Point mutations in a nanobody modelled against a betaproteobacterial Hpt domain-containing protein

Target sequence: MKSFATVVASEMTRMPPARPHTYNDFDLAAVRDVIGERPDVLLELVMLANKVGGEQMAEVNASAAARDLARLRFAAHNLRNTLTFLHATKAMAVAERVESLATHHEYVIPSELLMQLNVAFEDVLADLSYFFQFES

Starting nanobody sequence: QVQLVETGGGLVQAGGSLRLSCATSGFISAGDTTGWYRQAPGKERELVASIINRRYINYADSVKGRFTISRDNAKNTISLEMNSLKPDDTAVYYCNINSFSSGGLSNWGQGTQVTVSS

Here is the predicted structure of the unmutated complex.
Amino acid sequence: MKSFATVVASEMTRMPPARPHTYNDFDLAAVRDVIGERPDVLLELVMLANKVGGEQMAEVNASAAARDLARLRFAAHNLRNTLTFLHATKAMAVAERVESLATHHEYVIPSELLMQLNVAFEDVLADLSYFFQFES
Amino acid sequence: QVQLVETGGGLVQAGGSLRLSCATSGFISAGDTTGWYRQAPGKERELVASIINRRYINYADSVKGRFTISRDNAKNTISLEMNSLKPDDTAVYYCNINSFSSGGLSNWGQGTQVTVSS
């Protein structure tokens, strides 16, 4: 019996293969060590990144806009843990910097750093989606 | 759930240009694959261009160098700029989203007609 995740993958529109790809923030070897050759596990990972990671990134943005440093610290910590689980070390390092500033400073997080984190997170999602659709 | 509405089609002379726009009713995640397909009468629907966020862009060989896909996350729109149009480009053009965050099914618009006269 196919899982919901497997059924979803089989119904997605097929895309032609892109040219050879170099990932921005995706450790293929580390991910393959965790998932093996299990496409159902990979799909669950991609869905986790999109849903849970997306909610965590939104919470970081909302808490920063509210200038709520305690809330921001918690949100950045959670996002960093998710990015660590995804082996997205570049994005994890940016989240760690946000967490550190929220922990040790009592002023607004620089908008450039928040932009860097949002872009880094978006790049992780794009890398995972590309890998799932074209190289798994 | 996600509704897609294509606009910008019409009648144009060969060598002319059109810009198609696809408005979405919902938020598009950076992981979502969005694209444009086309279908001429009696033919199968074919991929024209696809984009995942801003990083992964692919074009059909027949439109490379003439068409440009883009995505505006702030406006929830996907655009297709079509230049140097040929009669062979005549088709109904459809916007598409494949999304992990919208339940995983493909979502399609109703289509917009592009007609290129010689």

The site combines helical surface, including target residues Leu43 to Asn50 and Glu122 to Phe134, with loops near the target's N terminus. Initially, the nanobody's CDR1 lies along Asn50, Leu125 and Ser129, its CDR2 faces Tyr130 and the acidic Glu122, Asp123 and Asp127, and its CDR3 reaches Met12, Leu43 and Val46. Numbering is sequential along each chain rather than by an antibody scheme.

All structures and binding effects are predictions from modelled interfaces, not measurements. Each variant carries one nanobody mutation and is compared with the baseline, the best design up to that point.

As a variant of the starting baseline, p.Asn98Ile is a stronger predicted binder. The CDR3 asparagine packs against target Met12 and hydrogen-bonds to Thr13. Isoleucine gives up that bond but touches both Val8 and Met12, and better coverage of these nonpolar residues probably outweighs the loss. Elsewhere, binder Tyr56 loses its hydrogen bond to target His21. The mutation is carried forward.

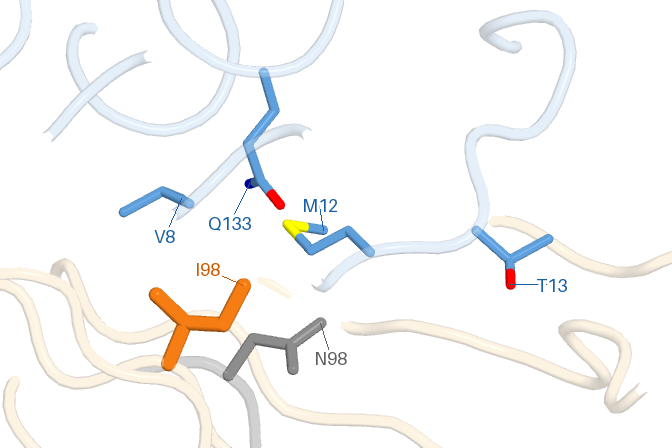
The p.Asn98Ile site with target Val8, Met12 and Thr13, showing the old side chain in gray, the new one in orange and target residues in blue. Throughout, dashed lines are the polar contacts of just the one model drawn; some don't hold up in repeat predictions, and the text doesn't count them.

p.Asn58Met is predicted to be strongly unfavorable for binding. Asn58, in CDR2, only grazes target Ala18, yet with methionine the complex cannot be modelled with confidence. So slight a contact does not explain the loss, and the baseline stands.

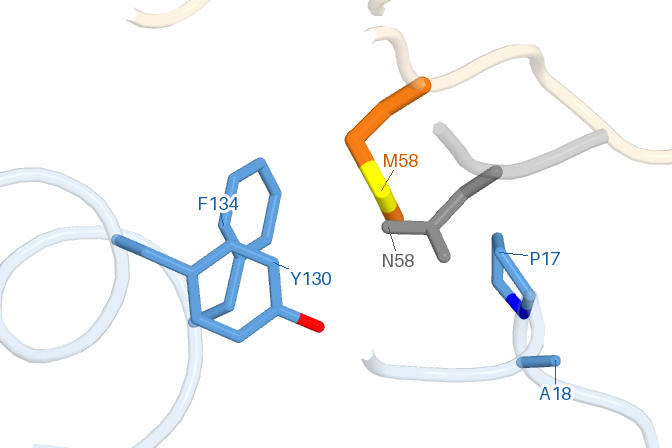
The p.Asn58Met site with target Pro17, Ala18, Tyr130 and Phe134.

Swap in p.Ile52Leu and the nanobody is expected to bind much like the baseline. Both isomers rest on target Ala126 and Tyr130, and leucine adds Ser129. Neighboring binder Asn53 gains a hydrogen bond to target Asp123, while binder Arg54 loses its salt bridge to Glu122. This CDR2 position appears to accept either branched shape. Isoleucine stays.

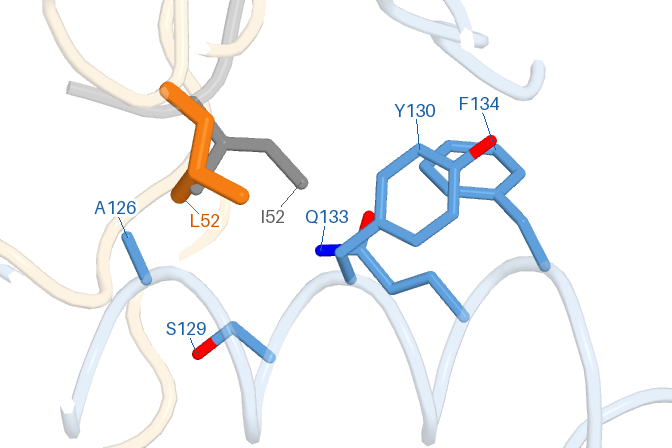
The p.Ile52Leu site with target Ala126, Ser129 and Tyr130.

The p.Ile98Arg mutant is predicted to bind about as avidly as the baseline. Arginine keeps the packing on target Val8 and Met12, presumably through its aliphatic stem, and adds a salt bridge to Glu11 and a hydrogen bond to the Val8 backbone. The cost of desolvating charged groups may cancel these gains. Ile98 is retained.

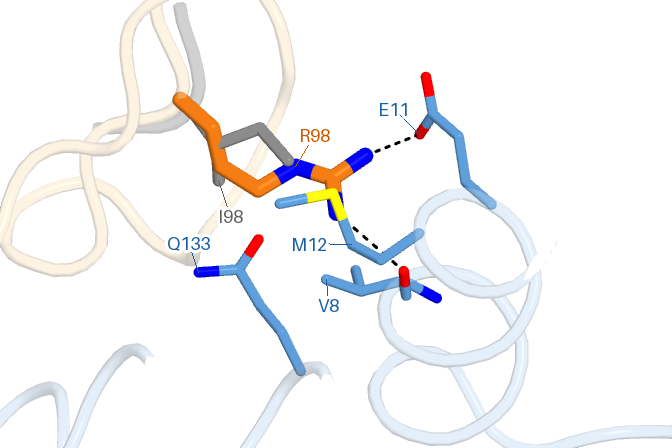
The p.Ile98Arg site with target Val8, Glu11 and Met12.

p.Gly104Asp in the nanobody is likely on par with the baseline in predicted binding. The CDR3 glycine just brushes target Val8, and aspartate makes no consistent contact, perhaps because its carboxylate favors solvent. Binder Leu105 gains packing on target Val7 and binder Trp108 a hydrogen bond to Glu11, without net benefit. The mutation is not kept.

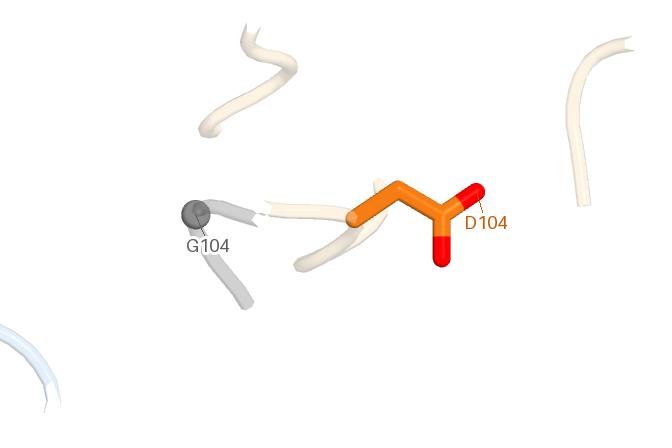
The p.Gly104Asp site with the old binder superposed on the new pose and no target residue near enough to draw.

As a variant of the baseline, p.Tyr56Met is a far weaker predicted binder. The CDR2 tyrosine lies against target Ala126, Asp127 and Tyr130 and hydrogen-bonds to Asp127. Methionine yields no reliable pose, which suggests that a flexible nonpolar chain cannot replace the flat ring and its hydroxyl.

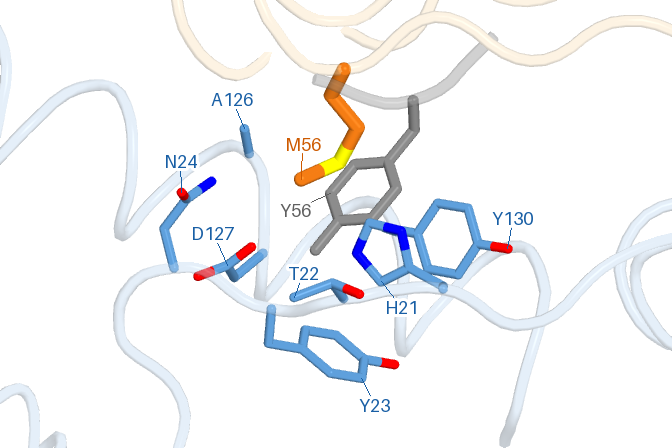
The p.Tyr56Met site with target His21, Ala126, Asp127 and Tyr130.

p.Tyr56Leu is computed to be highly unfavorable for binding. The model again fails to settle on a placement. Leucine, like methionine, has neither an aromatic face for target Tyr130 nor a side-chain donor for Asp127, although these variants cannot show which feature matters more. Tyr56 remains.

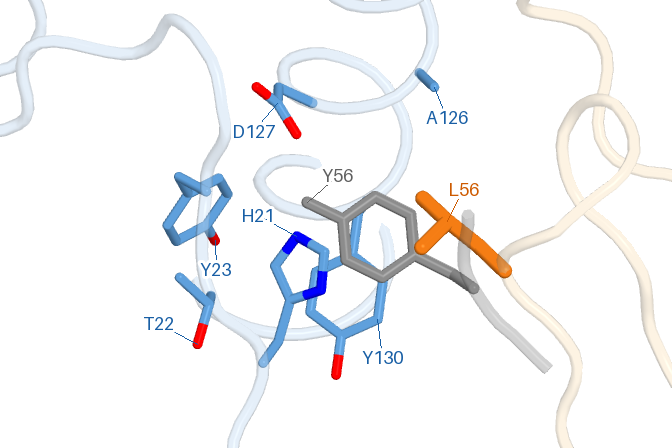
The p.Tyr56Leu site with target Ala126, Asp127 and Tyr130.

Swap in p.Gly31Met and the nanobody becomes a weaker predicted binder. This CDR1 position keeps its backbone hydrogen bond to target Ser129, and methionine adds packing on Val46, Asn50, Leu125 and Ser129. However, binder Ser29 loses its hydrogen bond to target Asn50, so the long side chain may be crowding the loop's fit. The baseline is unchanged.

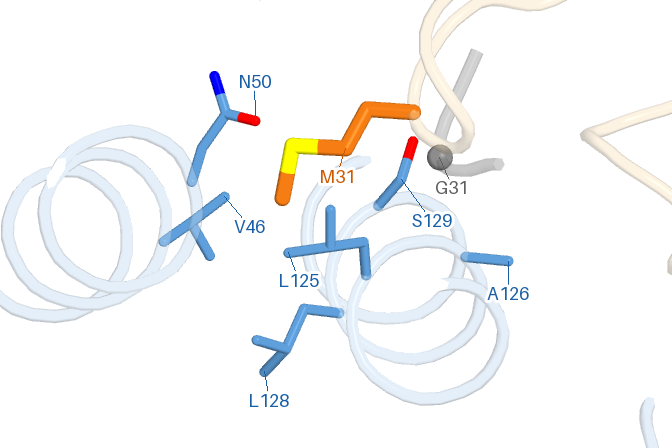
The p.Gly31Met site with target Val46, Asn50, Leu125 and Ser129.

The p.Gly31Ala mutant is expected to bind more avidly than the baseline. Alanine preserves the backbone bond to target Ser129 and adds no contact of its own, while binder Arg55 gains a salt bridge to target Asp123. The contacts do not clearly account for the improvement; a methyl group may restrain the loop without methionine's bulk. Ala31 joins Ile98 in the baseline.

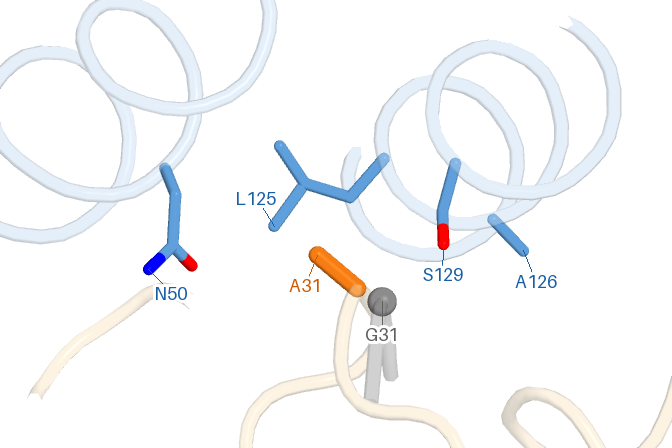
The p.Gly31Ala site with target Asn50, Leu125, Ala126 and Ser129.

p.Asn58Met on this updated baseline is likely a much poorer binder, according to the model. Asn58 now packs against target Pro16, and its replacement again leaves no trustworthy pose. The adjacent target loop may favor a short polar neighbor. The mutation is discarded.

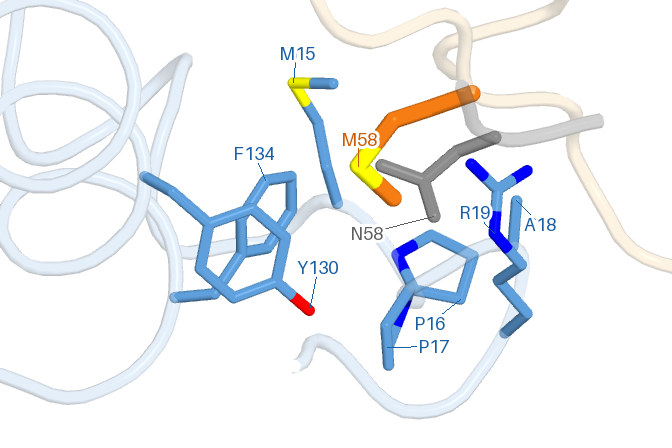
The p.Asn58Met site with target Met15, Pro16, Pro17 and Tyr130.

As a variant of the baseline, p.Arg54Gln is a much weaker predicted binder. The CDR2 arginine forms a salt bridge with target Glu122, whereas the shorter, neutral glutamine finds no stable partner. The nanobody shifts, breaking the links from binder Ser29 to target Asn50 and from binder Arg55 to target Asp127. The charge pair thus appears to help hold both loops in place, and Arg54 is kept.

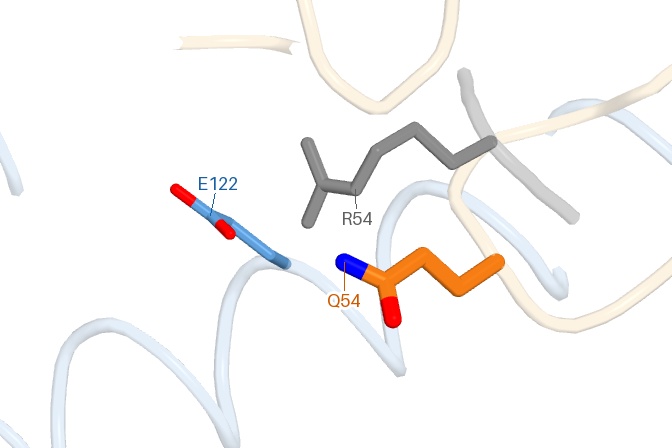
The p.Arg54Gln site with target Glu122.

p.Gly104Leu is predicted to be favorable for binding. Glycine here only skims target Phe4, whereas leucine packs against Val7. A hydrophobic side chain plausibly exploits this nonpolar helix surface as aspartate could not. Binder Arg55 also exchanges its contacts with target Asp123 for a hydrogen bond to the Thr22 backbone. Leu104 is carried forward.

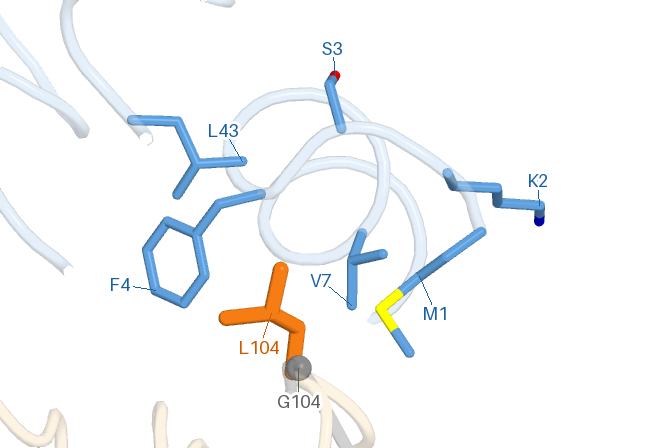
The p.Gly104Leu site with target Phe4, Val7 and Leu43.

Swap in p.Arg55Lys and the nanobody ends up a weaker binder in the model. Lysine preserves the CDR2 salt bridge to target Asp127 but loses arginine's hydrogen bond to the Thr22 backbone and its packing on Asn24. Binder Leu104 also leaves target Val7. Charge alone seems insufficient, probably because the broad guanidinium group can serve several partners at once. Arg55 stays.

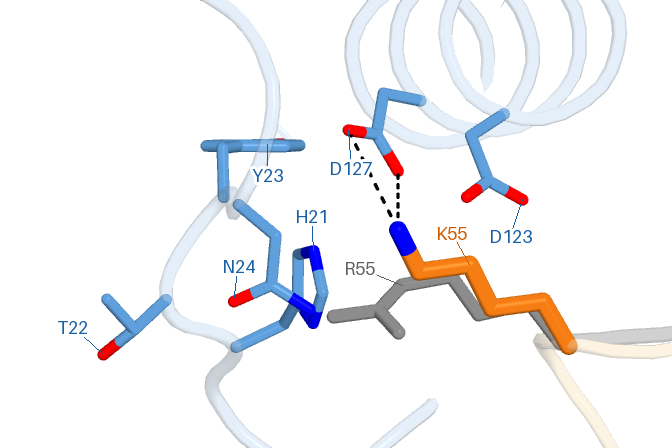
The p.Arg55Lys site with target Thr22, Asn24 and Asp127.

The p.Ala30Arg mutant is predicted to bind far less avidly than the baseline. The CDR1 alanine sits against target Glu122 and Leu125, but arginine holds no contact despite the nearby acid. The pose moves, and binder Ser29, Ala31 and Arg54 lose their bonds to target Asn50, Ser129 and Glu122, respectively. The space is probably too tight for arginine, and Ala30 is retained.

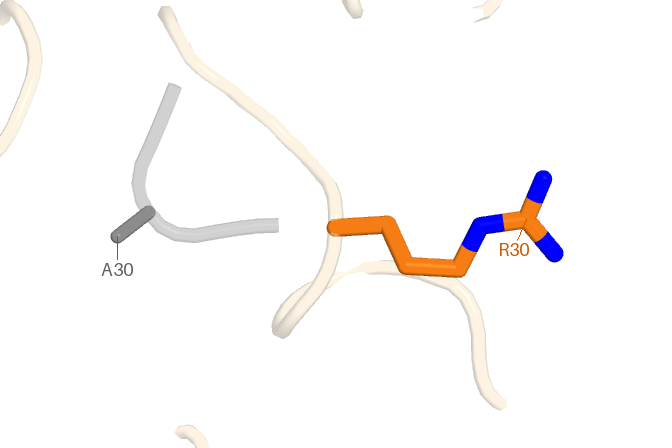
The p.Ala30Arg site with the old binder overlaid on the new pose and no target residue close enough to show.

p.Asn58Met in the Leu104-containing nanobody is likely, by prediction, a far poorer binder than the baseline. Asparagine packs on target Pro17, and methionine reaches both Pro17 and Tyr130. The nanobody is displaced, however, with binder Ile52 gaining target Phe134 while binder Ser29 and Ala30 lose their contacts. Methionine may be unable to fit here without pulling CDR1 out of register. Asn58 remains.

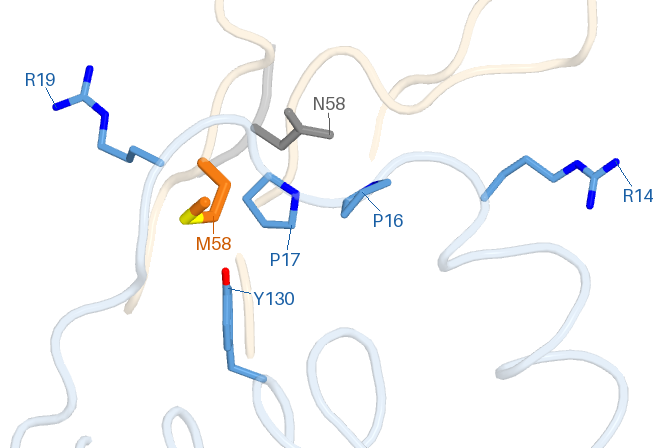
The p.Asn58Met site with target Arg14, Pro16, Pro17 and Tyr130.

The best design overall combines p.Gly31Ala, p.Asn98Ile and p.Gly104Leu. Its predicted binding is far better than that of the starting nanobody, and its interface is modelled with moderate confidence.

Final nanobody sequence: QVQLVETGGGLVQAGGSLRLSCATSGFISAADTTGWYRQAPGKERELVASIINRRYINYADSVKGRFTISRDNAKNTISLEMNSLKPDDTAVYYCNIISFSSGLLSNWGQGTQVTVSS

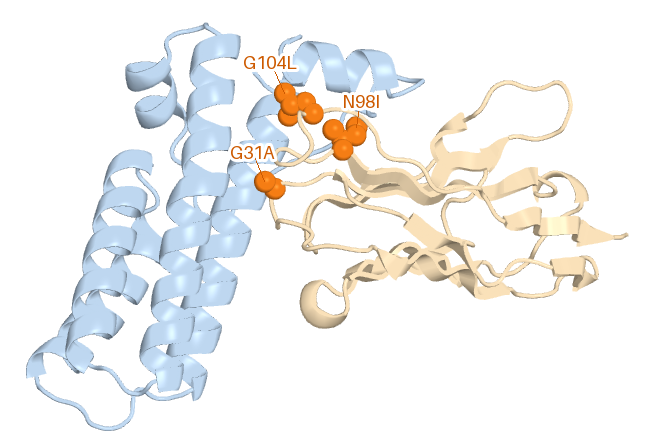
The whole final complex, with the target in pale blue, the binder in pale orange and the side chains that differ from the start as orange spheres.

The predictions favor a CDR2 that complements the target's acidic helix: Arg54 for target Glu122 and Asp123, Arg55 for Asp127 and the Thr22 backbone, and Tyr56 for Asp127 and Tyr130. Isoleucine and leucine serve equally at binder position 52, over target Ala126 and Tyr130. In CDR1 they favor alanine at positions 30 and 31, with Ser29 hydrogen-bonded to target Asn50.

In CDR3 they favor nonpolar surface facing the target's N-terminal region, supplied by Ile98, which arginine can match, and by Leu104 against target Val7. Binder Phe100, on target Leu43, Val46 and Met47, also contributes contacts but is untested. The changes to avoid, on these predictions, are long side chains at binder positions 30 and 31, loss of either CDR2 arginine, aliphatic replacements for Tyr56, and methionine at position 58.